# Designing a minibinder against nodulation protein A

This site on nodulation protein A, from the Terrabacteria group, poses a problem of mixed chemistry. Prolines and aromatic rings lie among charged side chains and loop backbone, so a binder must cover nonpolar surface without leaving buried polar groups unpaired.

Target sequence: MMAGLVWTLRWEADLSRDEHDALATLLSCIYPEHHATFAEGRSWSGARPEGRVIGYSEDRPVAHLGFIRRTLRINEDSSLLVGDVGLVGVEPSLHGSGIGLRLLEEASTSFHNLALPFGFLTCRPSVVPFYERGGWKELPGQATRMIDNDLQPETYTGPALALPVLASMSEWPSGQTVIRDGLEV

Starting minibinder, 69 residues: MEEITEEEFLEKLAEYDPDAVKIFLEFKDDLSESFQFDNGLSPNMAYVDGYIYFFHDGEYYKINFADLQ

Predicted structure:
Amino acid sequence: MMAGLVWTLRWEADLSRDEHDALATLLSCIYPEHHATFAEGRSWSGARPEGRVIGYSEDRPVAHLGFIRRTLRINEDSSLLVGDVGLVGVEPSLHGSGIGLRLLEEASTSFHNLALPFGFLTCRPSVVPFYERGGWKELPGQATRMIDNDLQPETYTGPALALPVLASMSEWPSGQTVIRDGLEV
Amino acid sequence: MEEITEEEFLEKLAEYDPDAVKIFLEFKDDLSESFQFDNGLSPNMAYVDGYIYFFHDGEYYKINFADLQ
């Protein structure tokens, strides 16, 4: 556990250009295969985050989670407010020090302070165990509908996870399809 | 960035996190490019001796960490 990190929720409107440049650099390291996406201070890829949970080593961002407060539709019959999460990661040189789990704890605290009922994310199967260690619960059999960066309809049938914050998992609506009206974060 | 062999990637992944090799091999075919980014805590990447080693779209790569700063 890195005891010297400073953890902060940052609202998108409060980030300066220099801060966006630093976050884009961090995201380029987290997603080296997509480094062109984060060129020239672009610290997002799909939906622009509303806020960011950031861990700082002195003044350098080393851990990041983006979110947007968003209403999901479940089977088009019900709706649910979530913190929709993306762009999650830690500077690769600092992996293995517990920073990733601390990032999830800080995000959970931020969502609690925002009075959100749940967090929500989609991910690849290989990282489900990481999120489960952070208290996230896999939504079995869920398909997630959204649009991609080319504005085309997309259905993702891989893992979708929810974080119970002010609501319990028994309050998550039943249904086979989550509709995320927009781009993922 | 430089394309490398699977053998070199797996060697570095094992050096970085011995448990990640089994997870990577188990999920390799499911690590295709999609509508979302993987995070930097995925078993498809390693940081060793100043280089980031990663798997993307069926190929293996390395890049100097300093070149991304």
């Amino acid at each position: 556990m890195m005891a010297g990190l400073v953890w902060t929720l940052r609202w998108e409107a409060d980030l300066s250009r220099d801060e966006h440049d630093a976050l884009a650099t961090l995201l380029s390291c987290i997603y080296p295969e997509h480094h062109a996406t984060f060129a020239e201070g672009r610290s997002w890829s799909g939906a622009r985050p509303e806020g960011r949970v950031i861990g700082y080593s002195e003044d350098r961002p080393v851990a990041h989670l983006g979110f947007i407060r968003r209403t999901l539709r479940i089977n088009e019959d019900s709706s649910l407010l979530v913190g929709d999460v993306g762009l999650v990661g830690v500077e690769p040189s600092l992996h293995g020090s517990g920073i990733g789990l601390r990032l999830l704890e800080e995000a959970s605290t931020s969502f609690h302070n925002l009075a959100l009922p749940f967090g929500f994310l989609t991910c690849r199967p290989s990282v489900v165990p990481f999120y489960e260690r952070g208290g996230w619960k896999e939504l079995p059999g869920q398909a997630t509908r959204m649009i991609d960066n080319d504005l085309q309809p997309e259905t993702y049938t891989g893992p979708a996870l929810a974080l119970p914050v002010l609501a319990s998992m028994s309050e998550w609506p039943s249904g086979q399809t989550v509709i995320r009206d927009g781009l993922e974060v | 960035m430089e394309e490398i062999t699977e053998e070199e990637f797996l060697e570095k992944l094992a050096e970085y996190d011995p448990d990640a090799v089994k997870i990577f091999l188990e999920f390799k075919d499911d690590l295709s490019e999609s509508f979302q980014f993987d995070n930097g805590l995925s078993p498809n990447m390693a940081y060793v001796d100043g280089y980031i080693y990663f798997f993307h779209d069926g190929e293996y790569y390395k890049i100097n960490f300093a070149d991304l700063q």

All structures and binding outcomes here came from computation, not experiment. Each design added substitutions to the best design so far, and the contacts given for a binder residue are always with target residues.

## Helix 2, the central loop and the sheet

The first design carried F27L/H56K. In the binder's helix 2, F27 had rested on target P125 and S126, while H56 in strand 2 lay against target E33. Predicted binding came out weaker than for the starting design. L27 kept only S126, and K56 added a hydrogen bond to the backbone of target E33. Losing a ring against proline may have outweighed that bond.

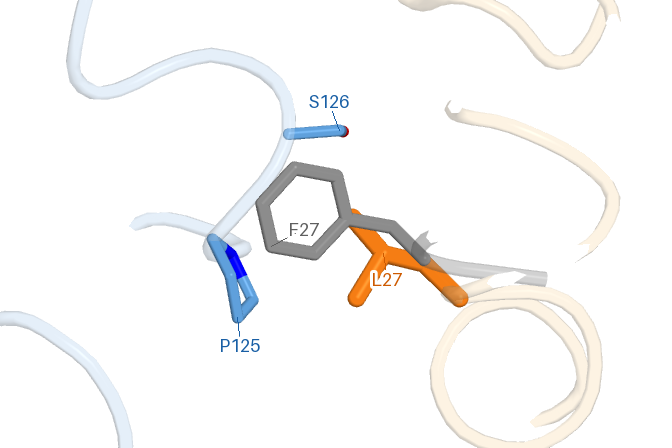
F27L beside target P125 and S126, with the old side chain gray, the new one orange and target residues blue. These views use one predicted model apiece and draw its polar contacts as dashes; some don't hold up in repeat predictions, and the text doesn't count them.

Next came L31D/N39S. The backbone of L31, in helix 2, had hydrogen-bonded to target R124, and N39 in the central loop had brushed target residues including I30, V88 and F130. The prediction was a gain of affinity, and this became the best design so far. D31 had no stable partner and S39 only grazed target I30, so the contacts did not explain the gain.

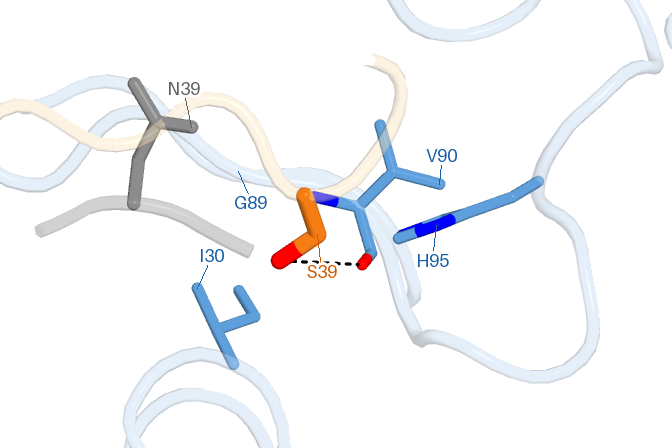
N39S near target I30, G89, V90 and H95, with the old binder overlaid on the new pose.

D30E/Y47E changed a helix 2 aspartate that touched target P125 and a strand 1 tyrosine that covered target P92 and S93. The model suggested far lower affinity than before. E30 scarcely reached P125, and E47 kept only P92. Despite new contacts elsewhere, a carboxylate was probably a poor replacement for a ring over proline.

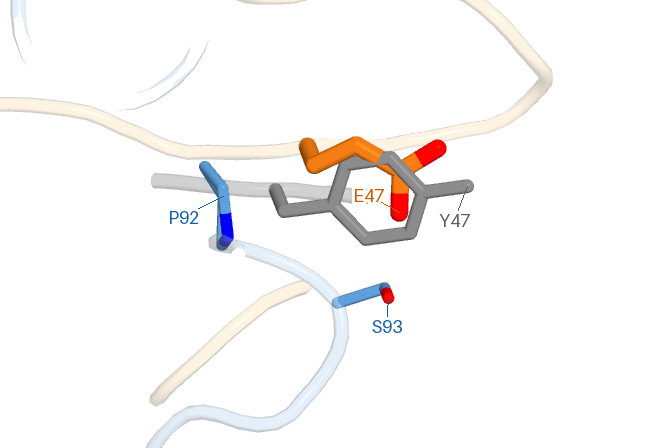
Y47E beside target P92 and S93.

In L41I/I52V, loop residue L41 had packed against target F130, and strand 2 residue I52 against target C29, P32 and P92. The change was predicted to hurt binding. I41 added target G89 and V90, whereas V52 retained only P92. The shorter valine may have underfilled its patch, or the β-branched isoleucine may have suited the loop less well.

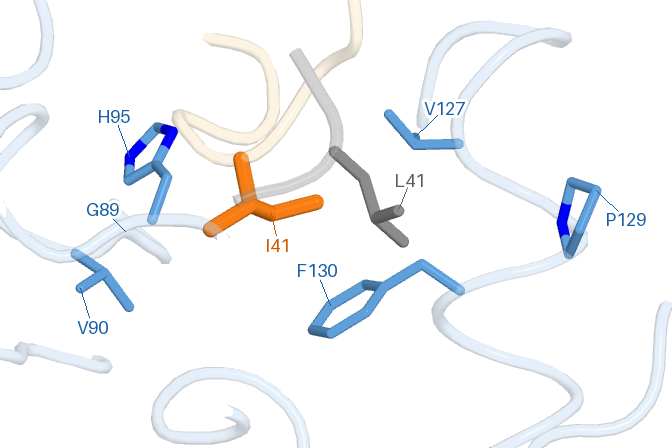
L41I among target G89, V90, H95 and F130.

F27L/E33K/F35L/Q69E again altered the ring on target P125 and S126. Binder E33 had sat near the like-charged target E154, F35 against target H34 and S45, and terminal Q69 loosely by target T25 and C29. The modelled complex was likely far looser than with the best design so far. L27 again lost P125, K33 found no lasting partner, L35 moved to target T122, C123 and Y156, and E69 only grazed T25. Removing two aromatic rings plausibly cost more than relieving the repulsion returned.

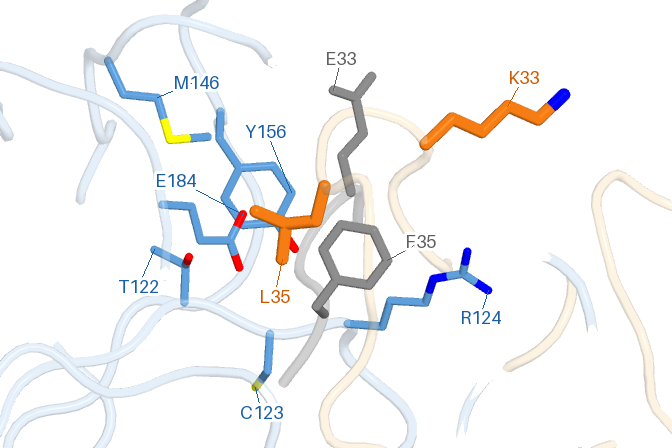
F35L and E33K near target T122, C123, R124 and Y156, with the old binder overlaid.

## The central loop and its flanking contacts

I23Y/S39I replaced a helix 2 residue lying on target S126 and the loop serine that skimmed target I30. Computed binding came out weaker than for the best design so far. Y23 made no persistent contact, while I39 packed against target G89 and F130. Either larger side chain may have fitted poorly, despite the added nonpolar contact.

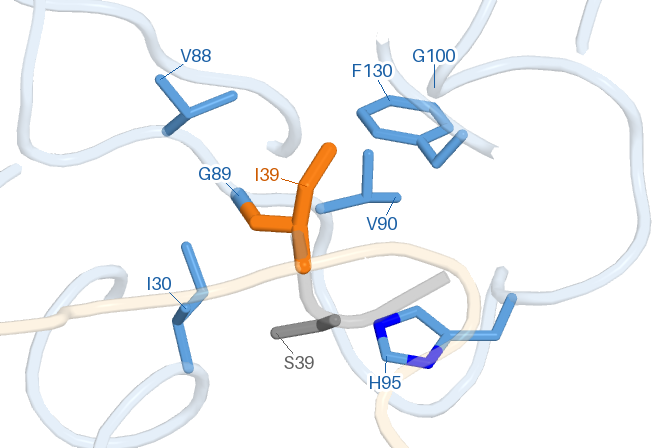
S39I among target I30, G89, V90 and F130.

I23F/E33A/S39D/G40L revisited both positions, along with the glutamate near target E154 and the glycine whose backbone hydrogen-bonded to target H95. A large loss of affinity was predicted. The binder shifted, losing packing on target P125, Y31 and S126. D39 met target H95 and bonded to the backbone of G96, I99 and G100, but A33 and L40 made only glancing contacts and F23 no stable one. The loop may have needed glycine's flexibility, though no design tested that alone.

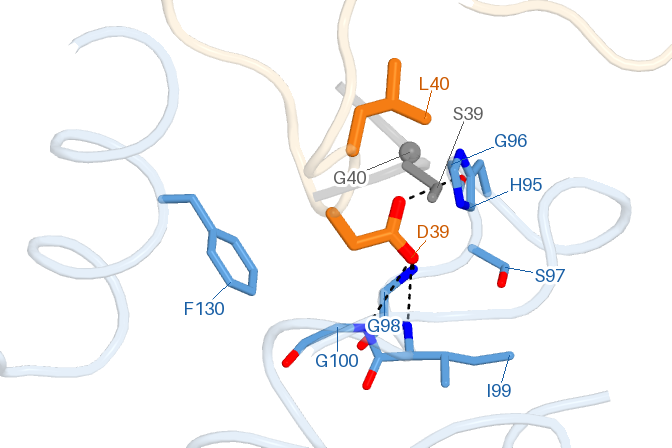
S39D and G40L near target H95, G96, I99 and G100, with the old binder overlaid.

Before D38A/L68F, loop residue D38 had lightly touched target V88, G89 and V127, and L68 near the C-terminus had rested on target C29 and H35. The model put affinity lower than before. A38 made a backbone hydrogen bond to target Y31, F68 traded H35 for target S28, and binder I52 lost target P32. The bulkier ring may have disturbed neighbouring packing, although losing the aspartate could also have mattered.

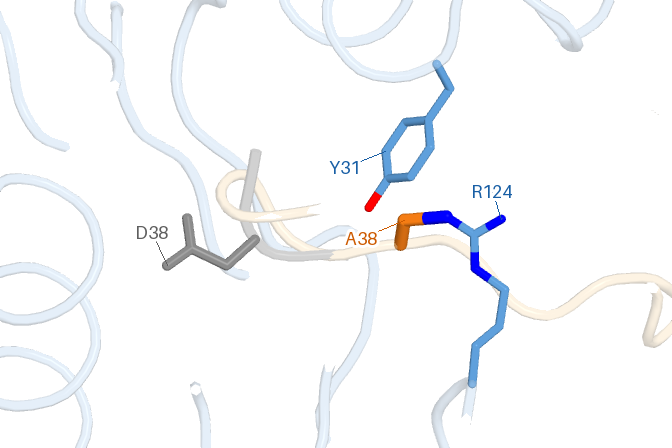
D38A beside target Y31 and R124, with the old binder overlaid.

A20D/I23L/F37P/F65K spanned helix 2 and two loops. A20 had lacked a stable contact, I23 had touched target S126, F37 had packed and backbone-bonded to target Y31, and F65 had lain on target C29 and E91. The change was predicted to help binding, and all four substitutions were carried forward. K65 kept C29 and formed a salt bridge with E91, as suits a long nonpolar stem with a charged tip. P37 merely brushed target S45 and E184, and neither D20 nor L23 held a contact. The salt bridge and a stiffer loop were both plausible contributors.

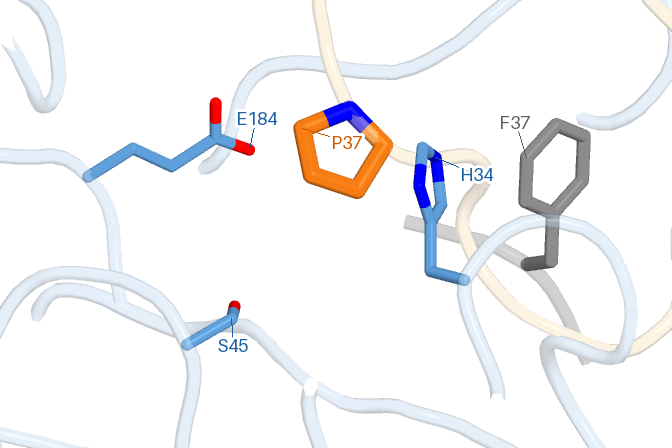
F37P near target H34, S45 and E184, with the old binder overlaid.

P37M/S42I replaced that proline and a loop serine in light contact with target R124, S126 and V127. The complex was expected to be much looser than with the best design so far. M37 reached target V88, G89 and F130, and I42 met S126, but the binder moved: F27 left target P125 and S126, and D38 left R124. The larger side chains apparently found contacts at the expense of existing ones.

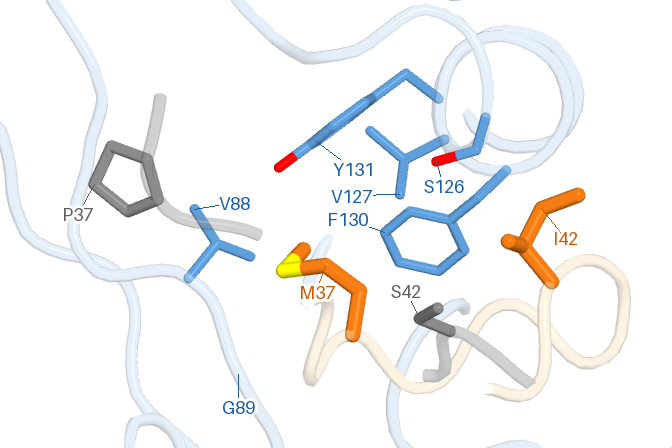
P37M and S42I near target V88, G89, S126 and F130, with the old binder overlaid.

In D38S/S39N/I63V/L68E, D38 had contacted target Y31 and formed a salt bridge with R124, though close to the acidic target E33. S39 had touched target V127, I63 in strand 3 had grazed P32 and H35, and L68 had covered S28, C29 and H35. Predicted binding came out far weaker. S38 hydrogen-bonded to target E33, the other new residues made faint contact at most, and the salt bridges to R124 and E91 both disappeared. Those losses, with a charge replacing leucine's packing, probably contributed.

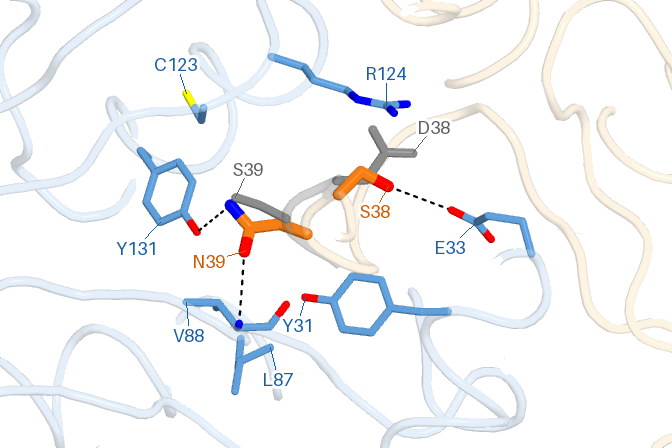
D38S and S39N among target Y31, E33, V88 and R124.

S34Y/L41V altered a loop serine just reaching target Y156 and the leucine now seated against target V90, H95 and F130. The computed outcome was a large loss of affinity. Y34 only skimmed target E184, V41 kept F130 alone, and the binder shifted, breaking the hydrogen bond from D31 to the backbone of target S126. Valine may have been too short to anchor the loop.

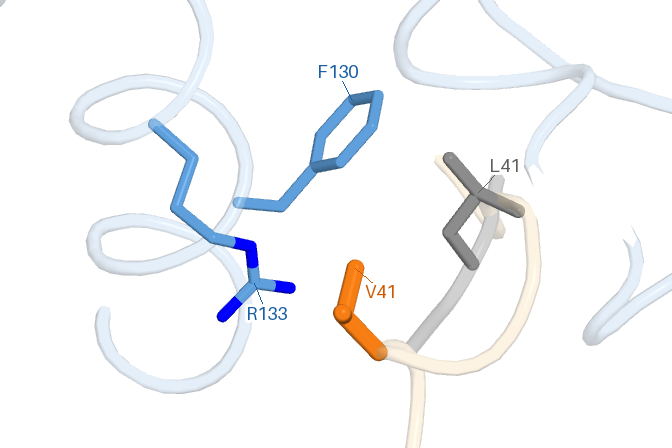
L41V beside target F130 and R133, with the old binder overlaid.

## Around target P125 and E184

F27H/S42A changed the ring on target P125 and S126 and the serine loosely adjoining target R124, S126 and V127. The model suggested higher affinity than before, and both substitutions were kept. H27 preserved both contacts, A42 remained peripheral, and binder S39 took over packing on R124 from D38. Unlike leucine, histidine offered a flat ring to the proline, and its polarity may have suited the adjacent serine. The contribution of A42 could not be separated.

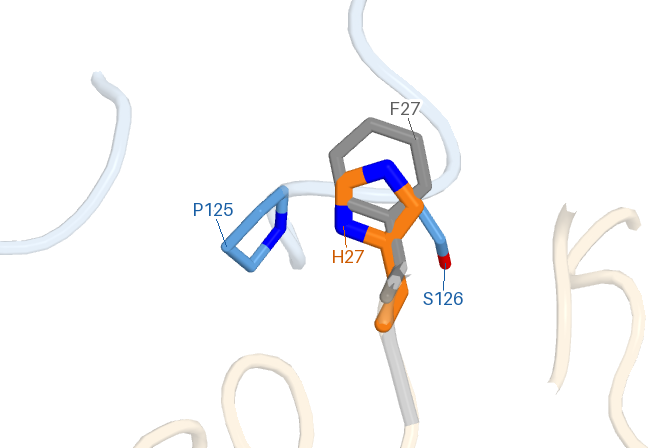
F27H beside target P125 and S126.

In Q36K/L41F, loop residue Q36 had leaned on target E184, and L41 on target V90 and F130. The change was predicted to hurt binding greatly. K36 gained a salt bridge with E184, a hydrogen bond to target T122 and packing on Y156, but approached the positive target R180. F41 added target G100. Charge repulsion or crowding by the ring may have outweighed these gains.

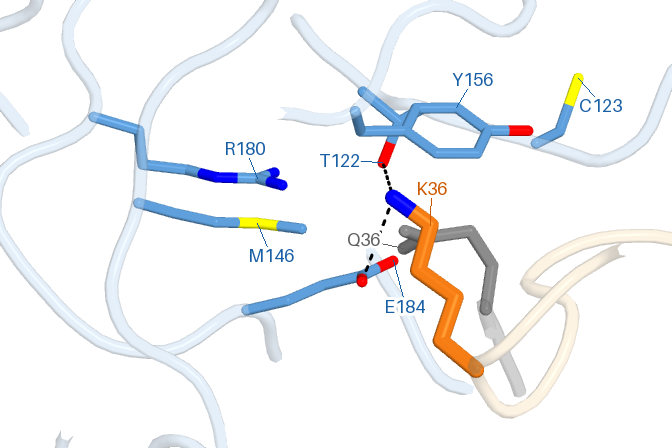
Q36K among target T122, Y156, R180 and E184.

M1V/Q36K paired the same substitution beside target E184 with one at the N-terminus, where M1 had grazed target H35. The modelled complex was likely far looser than with the best design so far. V1 still grazed H35, K36 again paired with E184, and binder D17 lost its packing on target H95. As the shared substitution in two large losses, Q36K was the likelier cause, though its contacts did not show why.

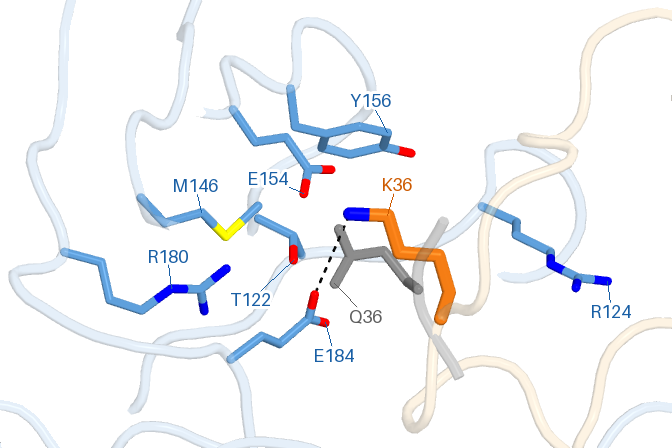
Q36K among target R124, E154, R180 and E184.

## The whole interface

The best design overall carried A20D/I23L/F27H/L31D/F37P/N39S/S42A/F65K. It was predicted to bind far better than the starting design, with a confidently modelled interface.

Final sequence: MEEITEEEFLEKLAEYDPDDVKLFLEHKDDDSESFQPDSGLAPNMAYVDGYIYFFHDGEYYKINKADLQ

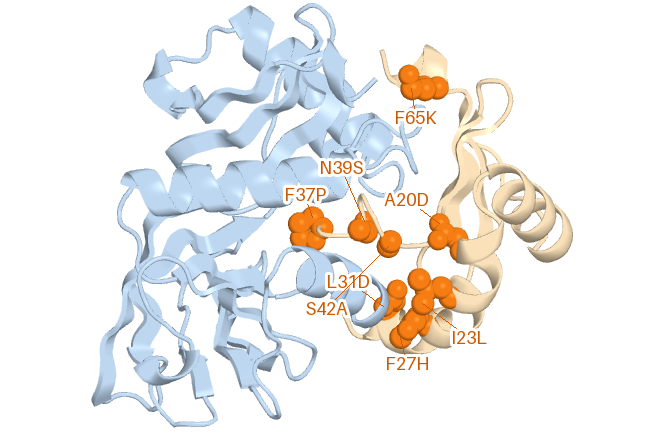
The final complex, with the target pale blue, the binder pale orange and side chains that differ from the start as orange spheres.

Because substitutions always came in groups, preferences at single positions remained inferences. The predictions favored nonpolar packing over target C29, P32 and P92, supplied by binder M45, Y47, I52, F54 and L68, and leucine at binder position 41 against target V90 and F130. Around these, they favored a ring at position 27 on target P125 and lysine at 65 beside target E91. They also favored aspartates at 31 and 38, which in the final complex hydrogen-bonded to target S126 and Y131, respectively.

In the binder's central loop, the predictions favored Q36 and the compact P37, S39, G40 and A42. They disfavored larger residues at those compact positions, lysine at 36, leucine at 27, glutamate at 47 or 68, and every tested replacement of L41, even when the new side chain added contacts.